Interviewer: The target is a bacterial acetyltransferase (GNAT) domain-containing protein: MQYWPLFEKDSEVFVGCCGLRPYSPEEEIYELGFHLTRDYWGKGYAMEAARAVIDYAFGELKVKALFARHHPDNEVSRHMLSKLGFEYVRDERYEPTGLMHPSYLLKKE

The starting binder is a nanobody, numbered sequentially along its chain: EVQVVESGGGLVQPGGSLRLSCAASGFTFSGRGRGVGWYRQAPGNQHERVAIIYSDGSTYYPDSVKGRFTISRDNAKNTGYLQMNSLKSEDTAVYYCATLLVLPHVRMPGYWGQGTQVTVSS

Modelled complex:
């Protein structure tokens, strides 16, 4: 599991995190996760960080695909994953919430 | 797996010099939006940034070390360096190297090594 903390460049305030954790290592699939504090949404920070982590995953780690999921009520994450090029594949039960989370895959072109 | 290993620390008299090295594997310092940073922590204190070098070659230093410390990197060896001159007792700390993703609006420090002790004492 690898997560980077995010700091706003000018103020150096902590604004969130973004990173990768194993999803299916034998298939070379890792899960992308990101979270910003609400005060820092709308500034493009999560997109910036996610694109950088995606580039690192495909370029350095040579992963085959990235997996992502979000809480079913989280429309902001859904929109961001769509903009990042993730494609919906199924709902999966996520044990910590007990809910079916929309789940997505991003493959290297 | 990313690994970061610092070396080059030691005991030195005030006014002396040390050169720290940071070797990384699994993370390429020269990549776009990449960087390396040096941080230090004295007992009872928070981590202090002491030097950053960005992928475009620009650098950052706080006033406490500006003019005395120089950060550099060797992209072919994937190694960062911190040259520390005119050392003072207040420079005594464990020095850490960190991998960075440096983006237009955010900074993402990544992996840290185990640190290397620098002690400045007469």
């Amino acid at each position: 599991m690898q997560y980077w903390p995010l700091f706003e460049k000018d103020s150096e305030v902590f604004v969130g995190c973004c990173g990768l954790r194993p999803y299916s290592p034998e298939e070379e699939i890792y899960e992308l996760g990101f979270h910003l504090t609400r005060d820092y949404w709308g500034k493009g920070y999560a997109m910036e960080a996610a694109r950088a982590v995606i580039d690192y995953a495909f370029g350095e780690l040579k992963v085959k695909a990235l997996f992502a999921r979000h809480h079913p009520d989280n429309e902001v994450s859904r929109h961001m994953l769509s903009k990042l090029g993730f494609e919906y594949v199924r709902d999966e039960r996520y044990e910590p919430t007990g809910l079916m989370h929309p789940s997505y895959l991003l493959k290297k072109e | 797996e990313v690994q970061v290993v610092e070396s080059g620390g030691g005991l030195v008299q005030p006014g002396g010099s040390l050169r720290l090295s940071c070797a990384a594997s699994g993370f390429t310092f020269s990549g776009r939006g990449r960087g390396v940073g040096w941080y230090r922590q004295a007992p009872g204190n928070q981590h202090e940034r002491v030097a950053i070098i960005y992928s475009d070659g620009s650098t950052y230093y706080p006033d406490s070390v500006k003019g005395r410390f120089t950060i550099s990197r060797d992209n072919a060896k994937n190694t960062g360096y911190l040259q520390m001159n005119s050392l003072k007792s207040e420079d005594t700390a464990v020095y850490y190297c960190a991998t960075l993703l440096v983006l237009p609006h955010v900074r993402m420090p990544g992996y840290w090594g185990q640190g290397t002790q620098v002690t400045v004492s007469s």

Designer: Every structure and ranking here is a computer prediction of binding, with nothing measured.

Interviewer: The first step is L101E, in CDR3, where the binder's Leu101 rests against target Trp4. What happens?

Designer: It ranks lower than the start, which remains our template, the best design so far. No reliable binding pose emerges, probably because a charged carboxylate is a poor replacement for leucine against an aromatic ring.

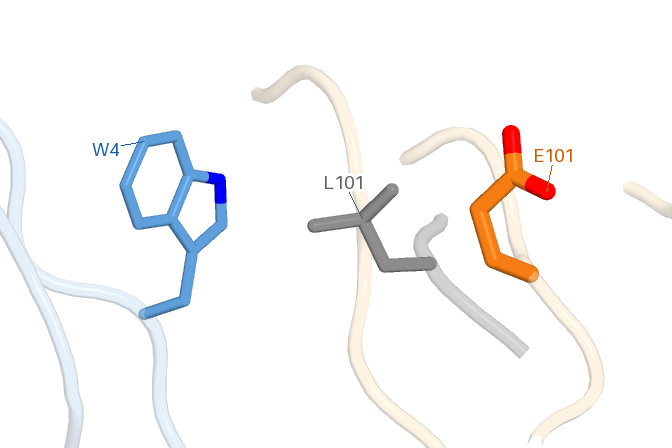
L101E beside target Trp4, with the old side chain gray, the new one orange and target residues blue. These views use one predicted model apiece and draw its polar contacts as dashes; a bond that most other predictions lack is treated as absent in the text.

Interviewer: What about T28H in CDR1? Thr28 hydrogen-bonds to target Glu60.

Designer: The ranking is about level, so threonine stays. Histidine lies against Glu60 and bonds to it through side chain and backbone, while binder Arg107 loses its packing on target Phe7.

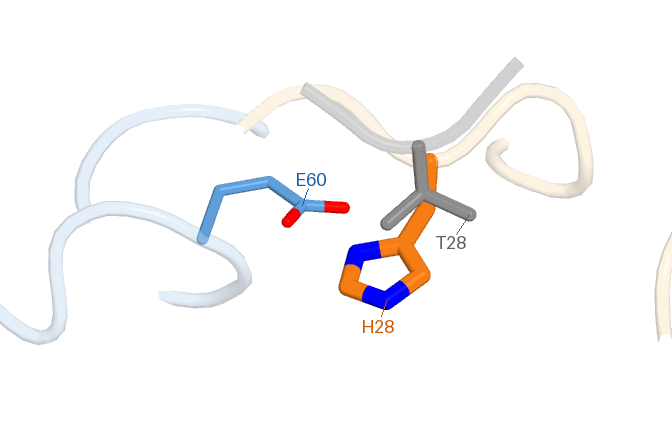
T28H beside target Glu60.

Interviewer: M108E changes a CDR3 methionine nestled among target Trp4, Leu6 and Ala49. How does it fare?

Designer: It ranks lower, and the binder cannot be placed with confidence. Burying a charge in that hydrophobic patch is probably costly.

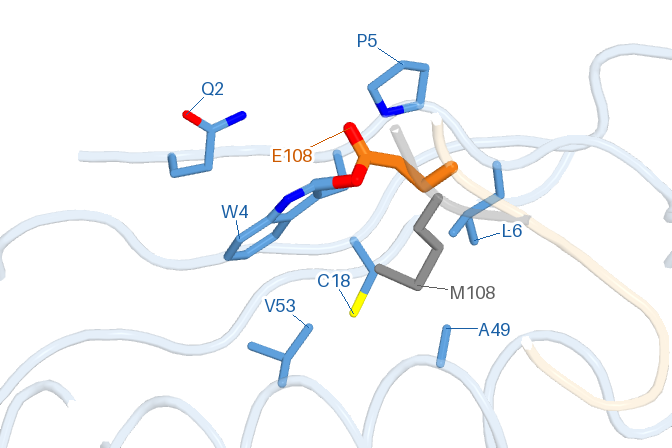
M108E with target residues including Trp4, Leu6 and Ala49.

Interviewer: And T28N, again replacing the threonine bonded to target Glu60?

Designer: The rank hardly moves. Asparagine touches Glu60 without the hydrogen bond, suggesting that bond is dispensable, and binder Pro109 slips off target Pro5.

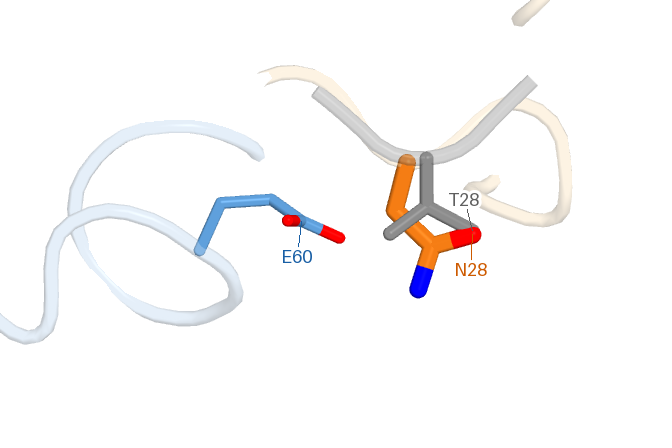
T28N beside target Glu60.

Interviewer: In CDR1, Arg34 lies against target Glu60 and forms a salt bridge with it. What does R34Y do?

Designer: That variant ranks lower, with no dependable pose. A neutral tyrosine cannot supply the charge pairing, which is the likely loss.

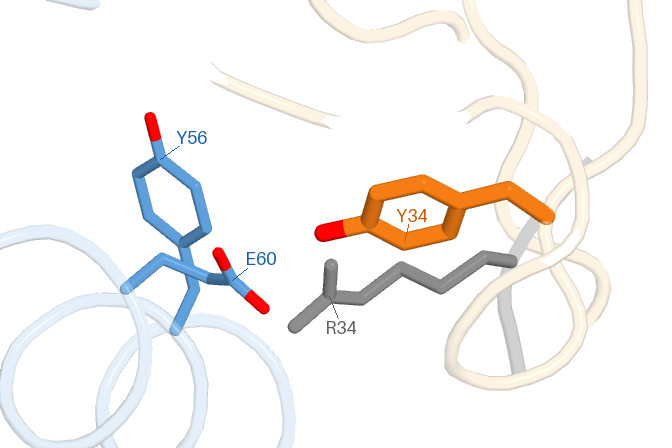
R34Y with target Tyr56 and Glu60.

Interviewer: T28R puts arginine where threonine bonds to that same glutamate. What follows?

Designer: Roughly a tie, so the template stands. Arginine touches target Glu60 but forms no salt bridge. Placing opposite charges near each other does not guarantee that they pair.

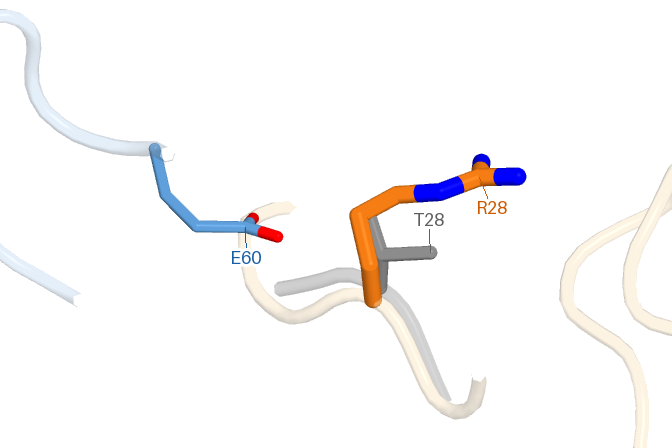
T28R beside target Glu60.

Interviewer: How about F27H? The binder's Phe27 sits against Tyr56 on a target helix.

Designer: Histidine ranks lower and leaves the pose uncertain. Its smaller, more polar ring probably covers the tyrosine less well.

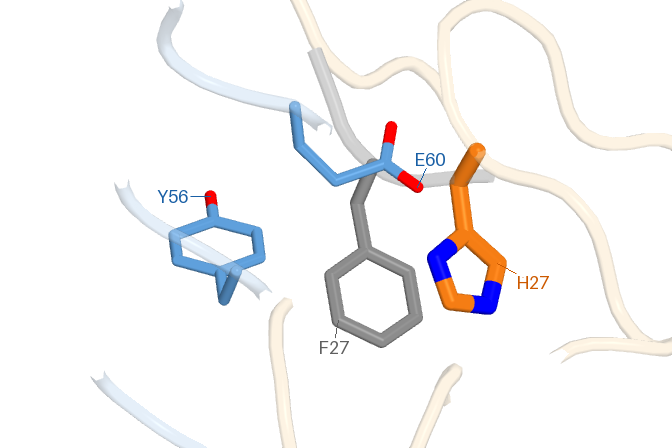
F27H with target Tyr56 and Glu60.

Interviewer: In CDR3, His105 touches target Tyr45 and Glu48, hydrogen-bonds to Glu48 and pairs backbones with Lys9. What comes of H105S?

Designer: It ranks about the same and is not carried forward. Serine keeps those hydrogen bonds and the Tyr45 contact, so the ring seems unnecessary. Packing against Glu48 goes, as does the backbone bond from binder Val106 to that glutamate.

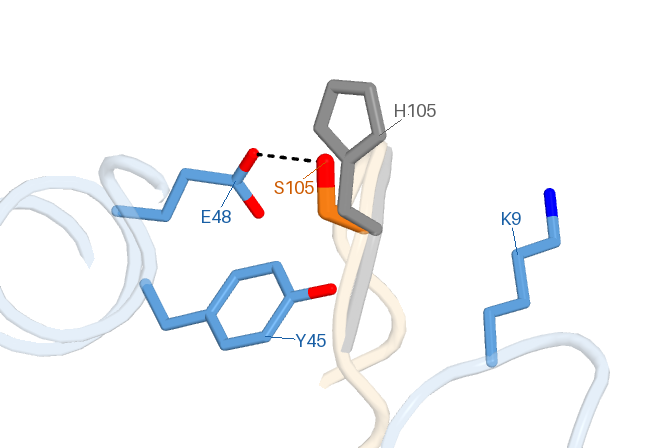
H105S with target Lys9, Tyr45 and Glu48.

Interviewer: Besides that bond, Val106 leans on target Tyr45. Where does V106G land?

Designer: It ranks far higher and becomes the template. Glycine only grazes target Leu6, Phe7, Glu8, Lys9 and Glu48. Binder Leu101 now reaches target Tyr56, while binder Leu103 leaves target Ala52. Glycine's own contacts hardly explain the gain, but its small size or backbone freedom may let CDR3 settle more comfortably.

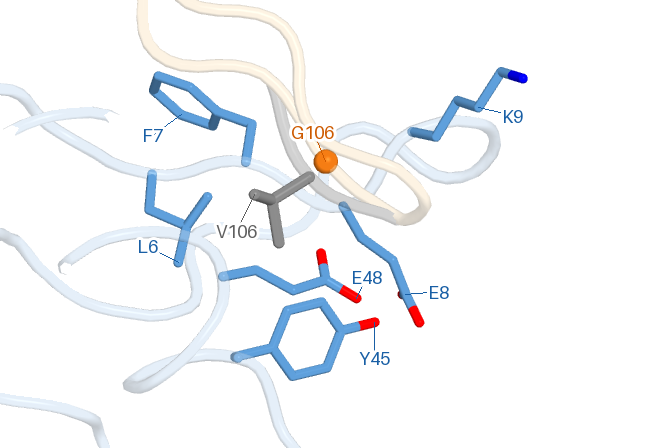
V106G with target Leu6 through Lys9, Tyr45 and Glu48.

Interviewer: Next is R32H/Y54R. In this template, Arg32 of CDR1 forms a salt bridge with target Asp55, and Tyr54 of CDR2 rests on target Lys9.

Designer: The pair ranks far lower. Neither new residue holds a lasting contact with the target, and among other shifts, binder Leu101 loses target Tyr56. Breaking the salt bridge could hurt, as could bringing a positive charge near Lys9, but this step cannot separate the two.

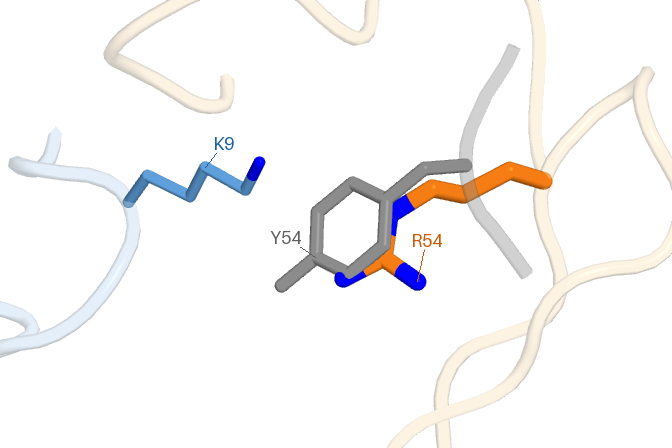
Y54R beside target Lys9.

Interviewer: S58G changes a CDR2 serine that has no persistent contact with the target. What is the result?

Designer: It ranks lower. Glycine makes no persistent contact either, so the effect is presumably indirect, perhaps through a looser CDR2. Binder Tyr54 and Arg107 lose their packing on target Lys9 and Phe7 respectively, and binder Arg34 shifts its packing from target Glu60 to Tyr56.

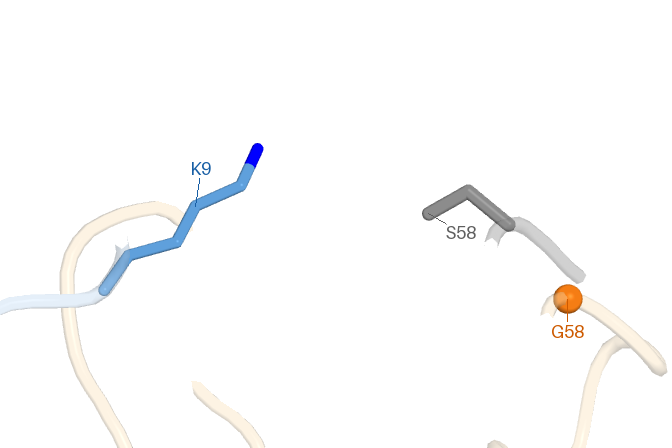
S58G with target Lys9.

Interviewer: What of R32K/P109G? Arg32 pairs with target Asp55, and Pro109 in CDR3 lies on target Pro5 and Phe7.

Designer: Together they rank lower. Lysine keeps the charge but not the salt bridge, and glycine trades proline's packing for a backbone hydrogen bond with Pro5. Either mutation could be responsible.

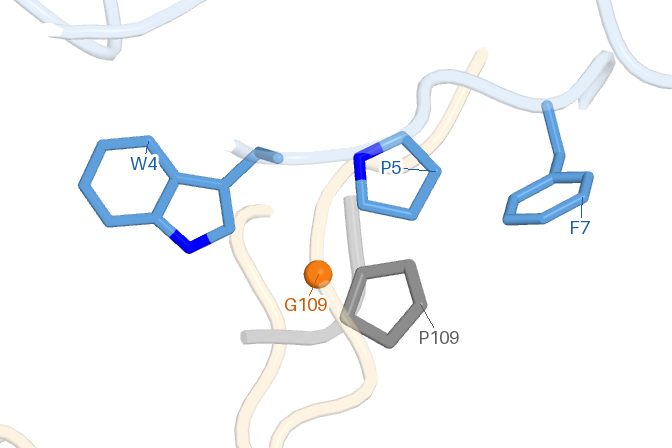
P109G with target Trp4, Pro5 and Phe7.

Interviewer: And P109N alone, replacing the ring that meets target Pro5 and Phe7?

Designer: This ranks lower too. Asparagine touches Phe7 and bonds backbone to backbone with Pro5, but no longer packs against it. Despite new contacts elsewhere, binder Leu101 and His105 lose their packing on target Tyr56 and Glu48, as in the previous step. Proline's rigidity may help hold the loop in shape.

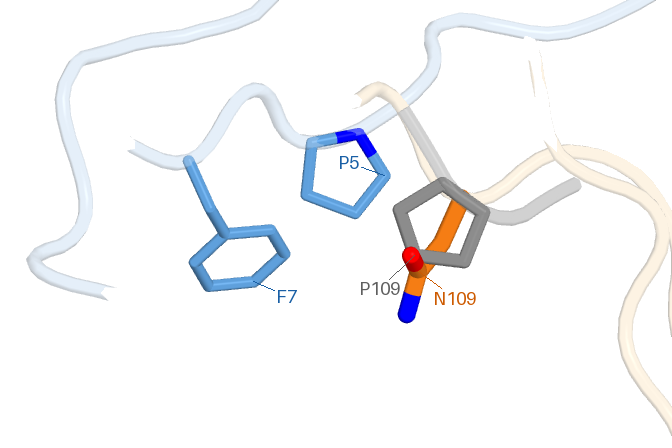
P109N with target Pro5 and Phe7.

Interviewer: G106Q adds a side chain where glycine brushes target Leu6 through Lys9 and Glu48. How does it compare?

Designer: It ranks far lower than the template. Glutamine lies against target Tyr45 and hydrogen-bonds to its backbone and to Glu48, yet binder Tyr54, Leu101 and Arg107 each lose a packing contact. With valine also well behind glycine, a side chain here seems to compromise the surrounding fit, whatever contacts it makes itself.

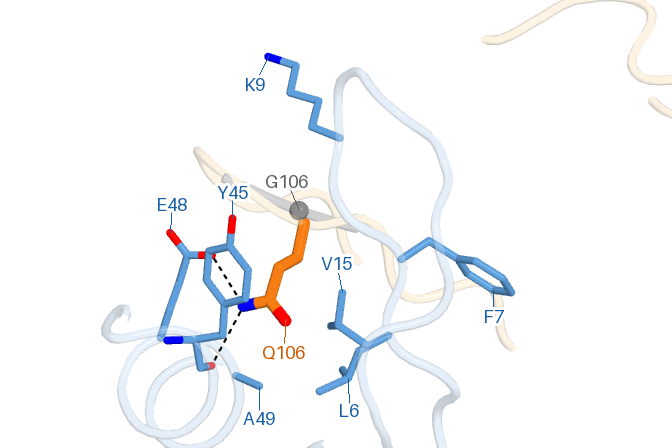
G106Q with target residues including Phe7, Tyr45 and Glu48.

Interviewer: Now P104R/R107Y, both in CDR3. Pro104 touches target Glu48. Arg107 rests on target Phe7, pairs with its backbone and forms a salt bridge with Glu12.

Designer: This ranks higher, and both mutations enter the template. Arg104 hydrogen-bonds through its backbone to target Lys9 and Glu48. Tyr107 keeps the backbone pairing, spreads across target Phe7, Lys9 and Glu12, and hydrogen-bonds to Glu12. Nearby, binder Leu103 gains contacts with target Leu6 and Lys9, while binder His105 gives up its bonds to Glu48. Replacing proline frees a backbone NH, and tyrosine offers a broad ring, so either or both may help.

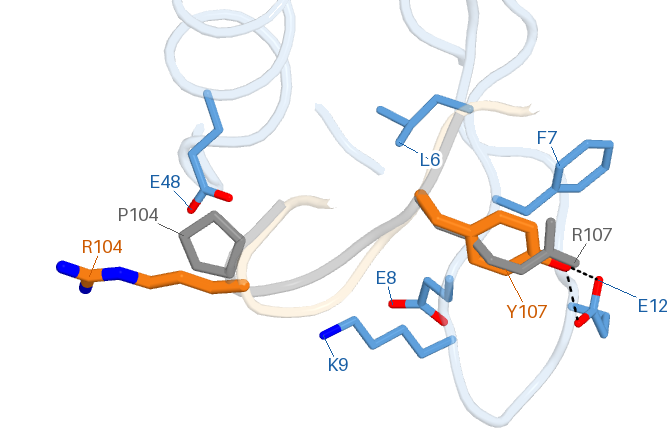
P104R/R107Y with target residues including Phe7, Lys9, Glu12 and Glu48.

Interviewer: Leu103 now touches target Leu6, Glu48 and Ala49, with a backbone bond to Lys9. What does L103I bring?

Designer: Isoleucine ranks higher and is kept. It retains Leu6 and Glu48 but loses Ala49 and the Lys9 bond, so the contacts do not explain the gain. Branching closer to the backbone may steady the loop.

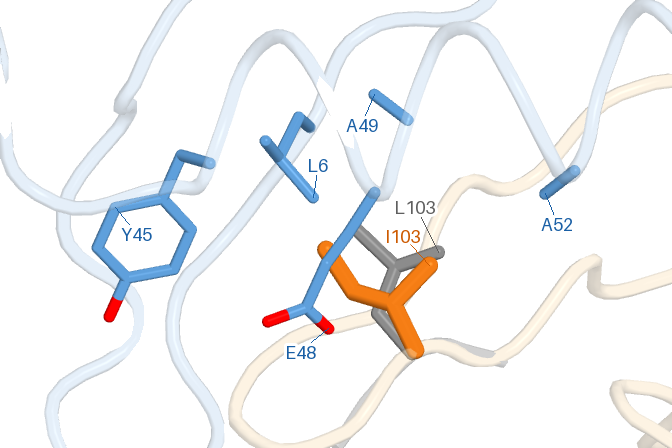
L103I with target residues including Leu6, Glu48 and Ala49.

Interviewer: Which design is best overall?

Designer: The one carrying L103I/P104R/V106G/R107Y, which ranks far higher than the start in predicted binding: EVQVVESGGGLVQPGGSLRLSCAASGFTFSGRGRGVGWYRQAPGNQHERVAIIYSDGSTYYPDSVKGRFTISRDNAKNTGYLQMNSLKSEDTAVYYCATLLVIRHGYMPGYWGQGTQVTVSS

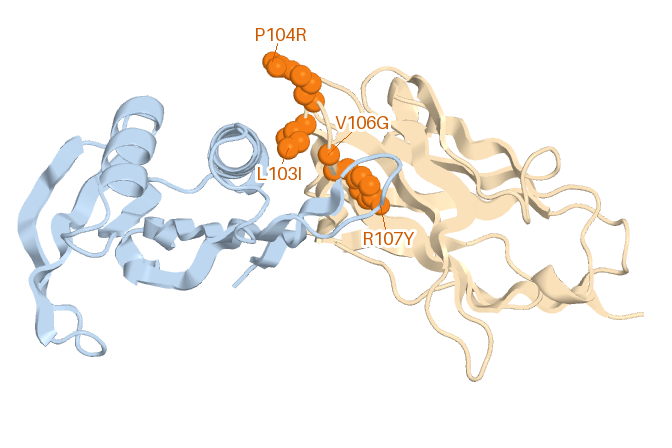
The whole complex, with the target pale blue, the binder pale orange and the side chains changed by L103I/P104R/V106G/R107Y as orange spheres.

Interviewer: So what does this target want from a binder?

Designer: The predictions favor a CDR3 that pairs its backbone with target Phe7 and Lys9 and covers the neighboring hydrophobic surface. That means nonpolar side chains at binder positions 101 and 108, around target Trp4, with isoleucine preferred to leucine at 103 and proline at 109. The clearest preference is glycine at 106. Arg104 and Tyr107 are favored as a pair, with the tyrosine reaching target Glu12.

Outside CDR3, they favor binder Phe27 against target Tyr56, a positive Arg34 opposite target Glu60, and keeping binder Ser58. Binder Arg32 and Tyr54 also look worth keeping, though neither is changed alone. Position 28 accepts several polar side chains, and 105 accepts serine.

They disfavor acidic residues at 101 and 108, a more polar ring at 27, loss of the charge at 34, and added bulk at 106, even when it brings new hydrogen bonds.